# Minibinder design against a bS18 alanine N-acetyltransferase

The target was [ribosomal protein bS18]-alanine N-acetyltransferase from a Porticoccaceae bacterium.

Target sequence: MISFRSMQTDDLQDLLIIEQMNSFSPWTSSQFTEAHNYIYVLLCESVVIGFVALTQSYDQAELQNFSIHRDYQNLGYGKRLLDFAFQHLSRDVKTIFLEVRVSNFTAIRLYHNLGFEEIGNRRDYYQTEFGREDALIMSVDINGS

Starting binder: MTELERLSALFRAVRDALRRYKRLSRRNGGDEGIEEAIRFLEELLVILHDYLREFRRDDRRRR

The structures and binding outcomes described here were all predicted by computation, and none was measured.

## The binder's helices and the target's sheet

Round 1 combined S8L in the binder's first helix with V46A in its second. The starting design had no reliable pose, so neither old residue had known partners. The swaps were predicted to make it bind worse. The variant also lacked a dependable pose, leaving no contacts to explain the loss.

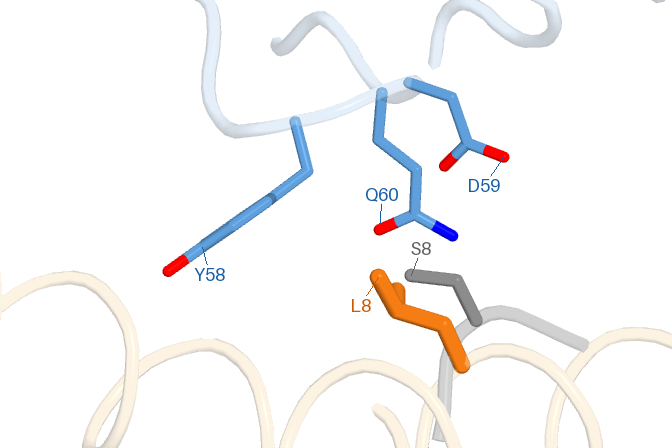
S8L near target Y58, D59 and Q60, with the old side chain gray, the new one orange and target residues blue. These views use one predicted model apiece and draw its polar contacts as dashes; the discussion ignores those that don't recur across predictions.

Round 2 tried R61Y near the end of helix 2, again with no known contacts. The binder bearing it was predicted to perform like the incumbent, still the starting design. Trading a charge for an aromatic ring left the pose unresolved.

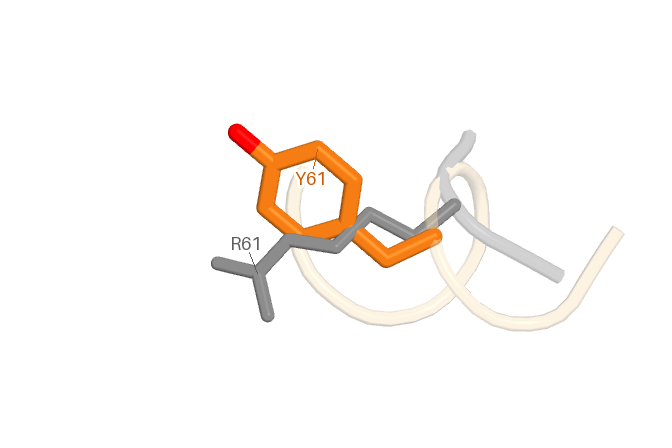
R61Y, with the old binder laid onto the new pose and no target residue near enough to draw.

Round 3 paired R15K in helix 1 with H49Y in helix 2, neither yet placed against the target. With these swaps, the binder was predicted to grip better, and it became the incumbent. A credible pose emerged. K15 formed salt bridges with target E117 and D141 and a hydrogen bond to S139. Y49 lay against target F97, E99 and I137 and hydrogen-bonded to E99. Tyrosine plausibly suited this mixed surface, offering a ring for the hydrophobic residues and a hydroxyl for the acid, but the credit could not be divided between the swaps.

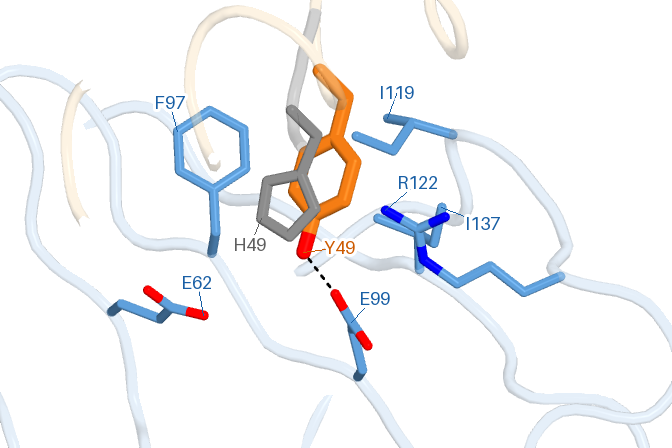
H49Y among target E62, F97, E99, I119, R122 and I137.

Round 4 made E5K and E42L. Binder E5 had rested against target Y58, while E42 only grazed target I119. The variant's affinity was estimated to be close to the incumbent's. K5 and L42 kept the same partners, and binder S8 lost a hydrogen bond to target Q60. Neither position seemed to depend much on its charge.

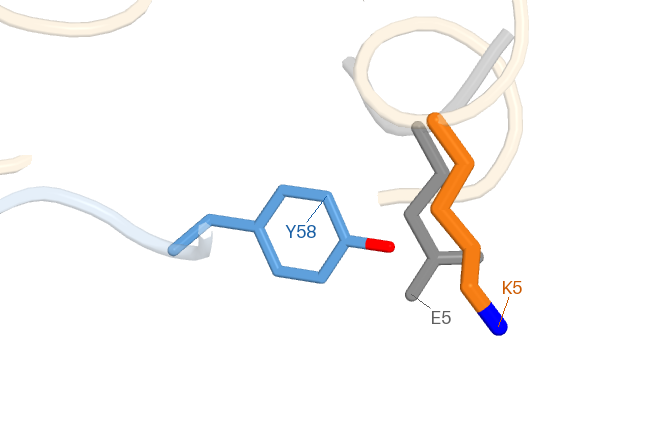
E5K beside target Y58.

Round 5 tested F11Y in helix 1, where the phenylalanine sat against target F97 and I119. The swap made no difference to predicted binding. Y11 preserved that packing and added a hydrogen bond to target S139, whose benefit may have been offset by the cost of taking the hydroxyl out of water.

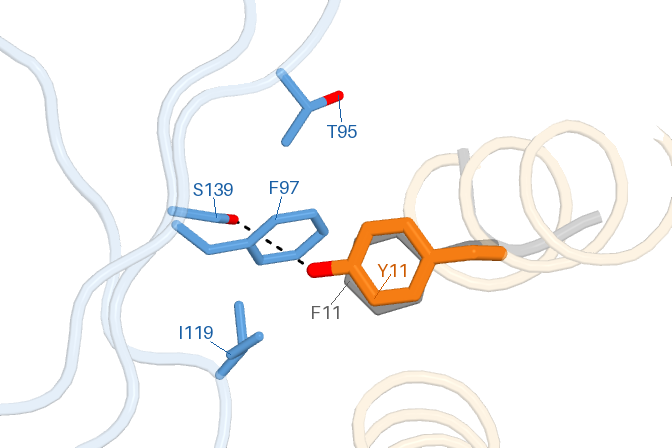
F11Y with target T95, F97, I119 and S139.

Round 6 repeated F11Y and added L45F in helix 2. Binder F11 had covered target F97 and I119, and L45 had just brushed I119. This binder was predicted to underperform the incumbent. F45 now pressed on I119, while Y11 retained only F97. Since F11Y alone had been neutral, the larger ring at 45 probably crowded its neighbor off I119, at least in this combination.

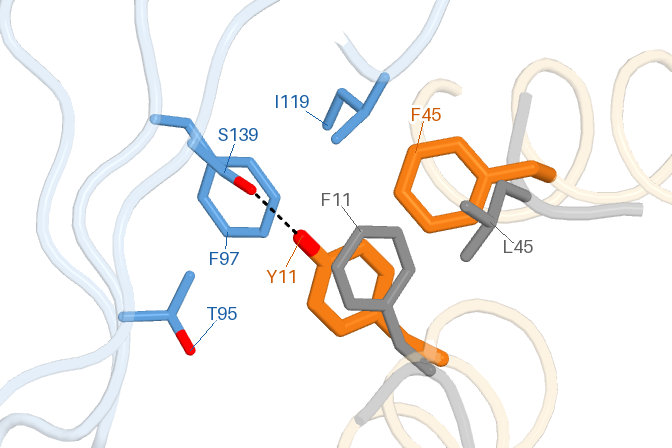
F11Y and L45F with target T95, F97, I119 and S139.

## The acidic patch and the Q60 flank

Round 7 introduced K15G and R19K in helix 1. Both old residues had formed salt bridges with target E117 and D141, and K15 also bonded to target S139. With these swaps, the predicted grip weakened. G15 made no lasting contact, and K19 reached only D141. Binder S8 shifted onto target Y58, losing hydrogen bonds to target D59 and Q60, and binder L52 left Q60. Poorer charge pairing and glycine's tendency to loosen a helix were both plausible causes.

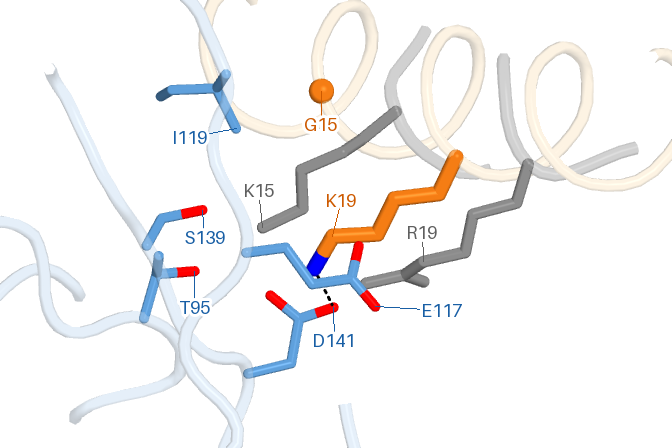
K15G and R19K facing target T95, E117, I119, S139 and D141.

Round 8 made E42Q and L52M in helix 2. E42 had skimmed target I119, and L52 had leaned on target Q60. Estimated affinity rose above the incumbent's, and both swaps were carried forward. Q42 remained peripheral, but M52 reached target F97 as well as Q60. Binder L4 also settled against Q60, while S8 lost its hydrogen bond there. Methionine's flexible reach may have helped, although neither swap was tested alone.

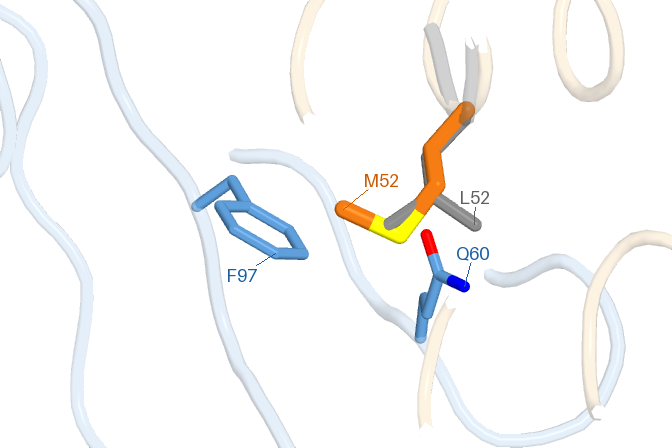
L52M beside target Q60 and F97.

Round 9 changed the binder's D59 to glutamate, D59E, late in helix 2, where the aspartate lightly touched target S57 and Y58. Binding was predicted to be no different. E59 only brushed S57, and binder R53 gained a salt bridge with target E62. A longer acid apparently offered little at this edge.

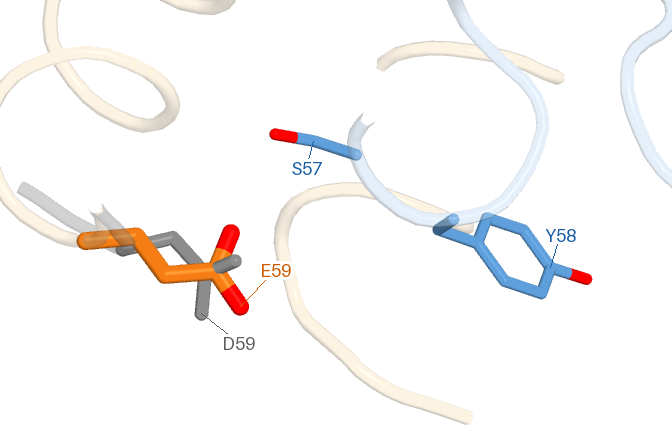
Binder D59E near target S57 and Y58.

Round 10 combined L4F and F11P in helix 1. L4 had packed against target S57 and Q60, with a backbone hydrogen bond to Q60, and F11 had covered target F97 and I119. The binder bearing both was predicted to fall far short of the incumbent, and no trustworthy pose remained. Proline was the likelier cause, since it removed an aromatic contact and cannot donate the backbone hydrogen bond a helix needs, but this round did not separate the swaps.

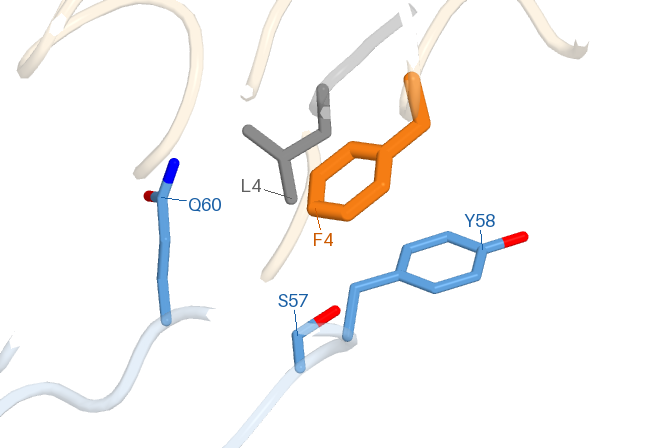
L4F near target S57, Y58 and Q60.

Round 11 made K15E and Y49N. Binder K15 had contacted target I119, S139 and D141, while Y49 lay on target F97, E99 and I137 and hydrogen-bonded to E99. With these swaps, the binder was predicted to grip far worse. E15 kept the S139 hydrogen bond but put a negative charge beside D141. N49 scarcely reached the tyrosine's former partners, and binder L4 came off target Q60. Charge repulsion and lost packing probably both contributed.

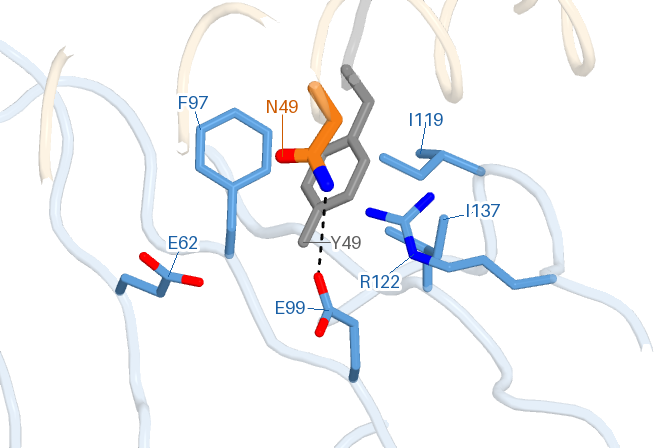
Y49N among target E62, F97, E99, I119, R122 and I137.

## The binder's N-terminal end and the Y58 loop

Round 12 tried T2L in the binder's opening loop, where threonine had no stable target contact. Affinity was estimated to stay close to the incumbent's. L2 found no partner either, so its hydrophobic surface probably went unused. Binder R53 again paired with target E62, without evident benefit.

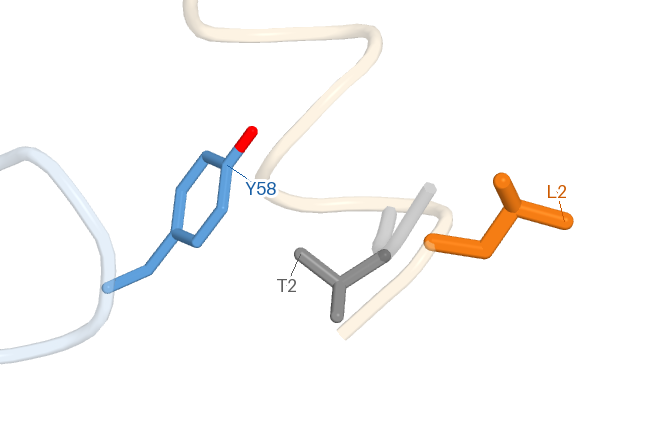
T2L near target Y58.

Round 13 tested S8M in helix 1, replacing a serine that hydrogen-bonded to target D59. The swap left predicted binding about the same. M8 exchanged that bond for packing against target Q60, T95 and F97, apparently an even trade.

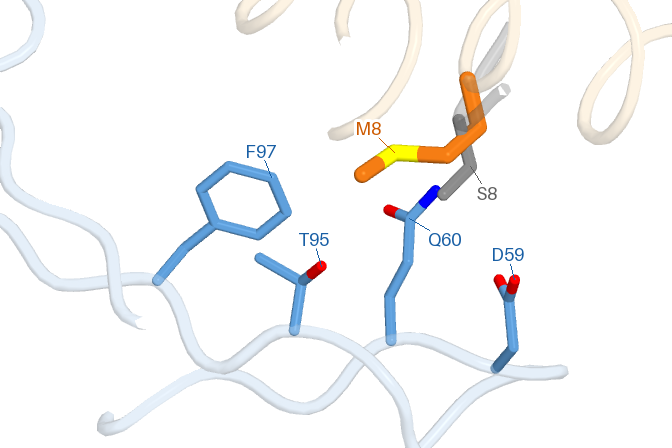
S8M with target D59, Q60, T95 and F97.

Round 14 paired S8Y with R60H at the end of helix 2. Binder S8 had bonded to target D59, and binder R60 had formed a salt bridge with target E62. This binder was predicted to underperform the incumbent. Y8 packed against target Q60, K94 and T95 and hydrogen-bonded to T95, while H60 bonded to target S57 and the Q56 backbone. However, the E62 bridge disappeared, as did binder R12's bridge to target D59 and K15's bond to target S139. The new contacts seemingly did not repay those losses.

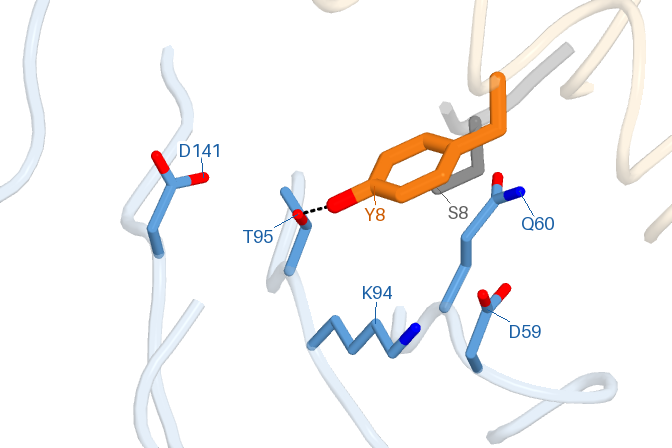
S8Y among target D59, Q60, K94, T95 and D141.

Round 15 made L4F alone, replacing the leucine that lay against target S57 and Q60 and made a backbone hydrogen bond to Q60. With it, the binder was predicted to grip far better, and it became the incumbent. F4 packed against target Y58 and Q60. Binder F55 joined it on Y58, and binder R56 gained a backbone hydrogen bond with target S57. An aromatic cluster around Y58 probably outweighed the loss of binder S8 and R12 from target D59, and of M52 from target F97. The result also pointed to proline as the problem in round 10.

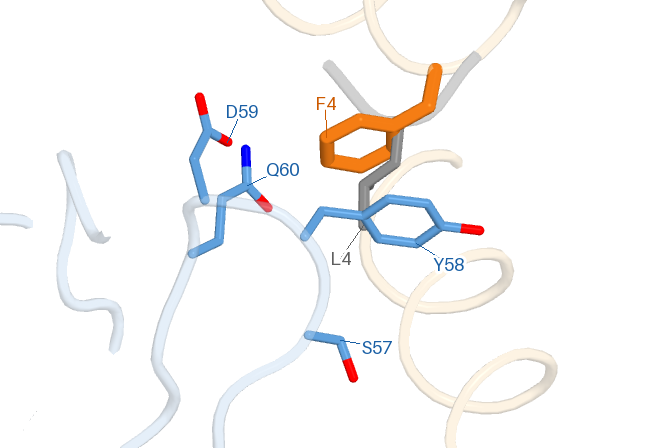
L4F with target S57, Y58, D59 and Q60.

## The D141, I137 and R122 surfaces

Round 16 combined K15L with binder D59P. K15 had bridged to target D141, while binder D59 had hydrogen-bonded to target S57 and rested against S57 and Y58. Estimated affinity fell below the incumbent's. L15 only grazed target E117, I119 and S139, and P59 made no lasting contact. Binder F55 left target Y58 and R60 left target T55, suggesting that proline disturbed the helix end. New salt bridges from binder R12 to target D141 and from R57 to target E62 did not make up the deficit.

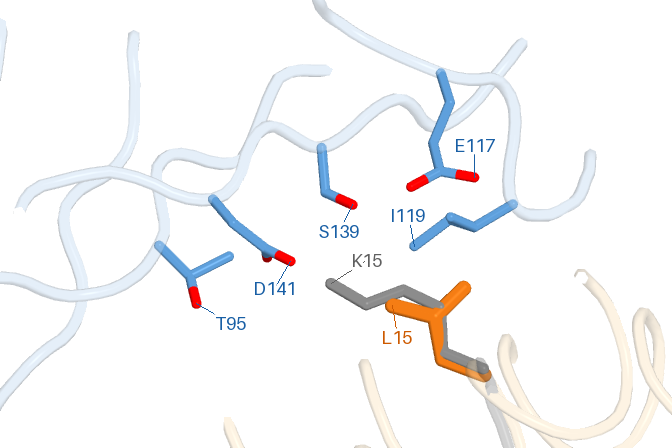
K15L facing target T95, E117, I119, S139 and D141.

Round 17 made F4M and V46L. Binder F4 had packed against target Y58 and Q60, and V46 against target G120 and I137. The swaps were predicted to make binding far worse. M4 kept the same partners, but binder F55 lost Y58 and R56 lost its backbone bond with target S57. L46 retained only G120. Binder S8 and R12 regained target D59, and K15 regained target E117. This resembled a reversal of round 15, though a poorer fit at 46 may also have mattered.

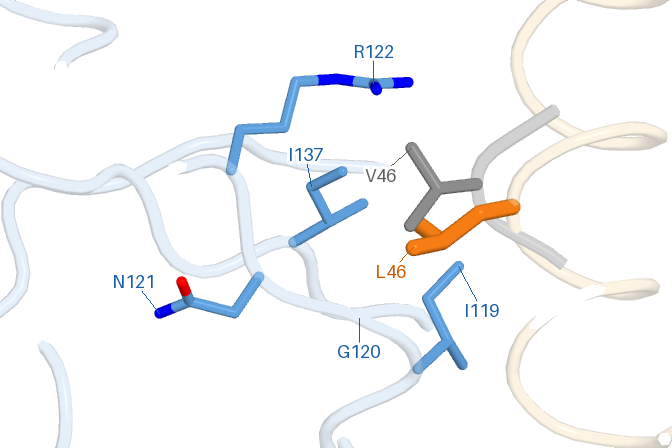
V46L with target I119, G120, N121, R122 and I137.

Round 18 tried Q42F and D50Q in helix 2. Q42 had lightly touched target I119 and G120, and D50 had formed a salt bridge with target R122. The binder bearing them was predicted to underperform the incumbent. F42 packed against I119 and G120 and binder R53 gained target E62, but Q50 hardly reached R122. Losing that charge pair was a plausible cause, though the swaps were not separated.

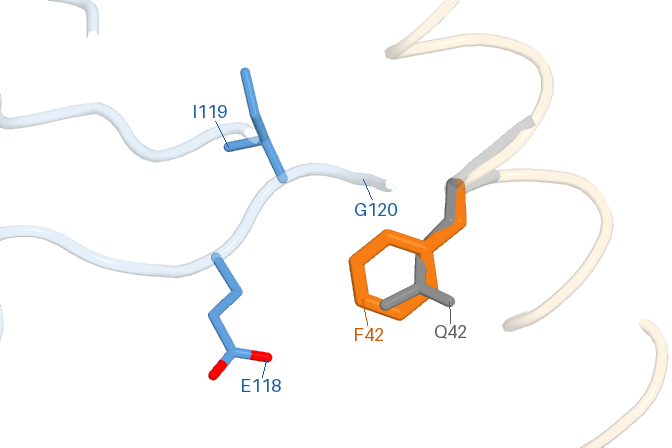
Q42F beside target E118, I119 and G120.

## What this target wants

The best design came from round 15 and carried L4F, R15K, E42Q, H49Y and L52M. It had a confidently modelled interface and was predicted to bind far better than the start.

Final binder: MTEFERLSALFRAVKDALRRYKRLSRRNGGDEGIEEAIRFLQELLVILYDYMREFRRDDRRRR

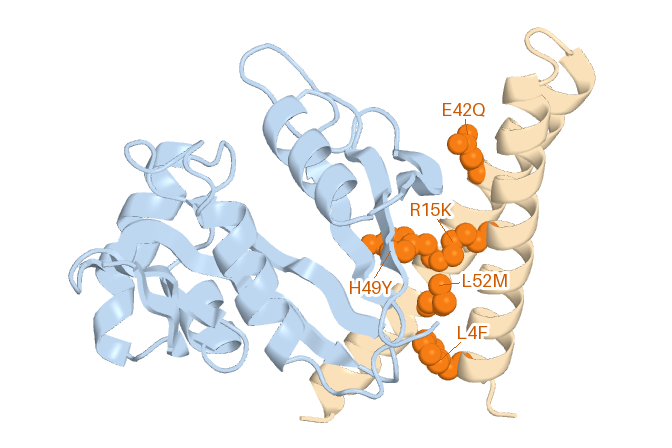
The final complex, with the target pale blue, the binder pale orange and side chains changed from the start as orange spheres.

The predictions favored aromatic anchors on both helices. Phenylalanine at binder position 4, joined by F55 on target Y58, had the clearest support because it was tested alone. Position 11 accepted phenylalanine or tyrosine over target F97 and I119, and tyrosine at 49 suited target F97, E99 and I137. Beside these, the models favored keeping L45 on target I119 and V46 on target G120 and I137.

Around that core, the predictions favored complementary charges: binder K15 and R19 toward the target's E117 and D141 patch, D50 toward target R122, R53 toward target E99, and R56 and R60 toward target E62. This evidence came from paired swaps or modelled contacts, so each assignment was less certain.

The predictions disfavored designs with proline or glycine swapped into the helices, an acid at 15, a small side chain at 49 or extra bulk at 45 and 46. Swaps at binder positions 2 and 5 changed little, and the added contacts of M8 and Y11 brought no predicted gain.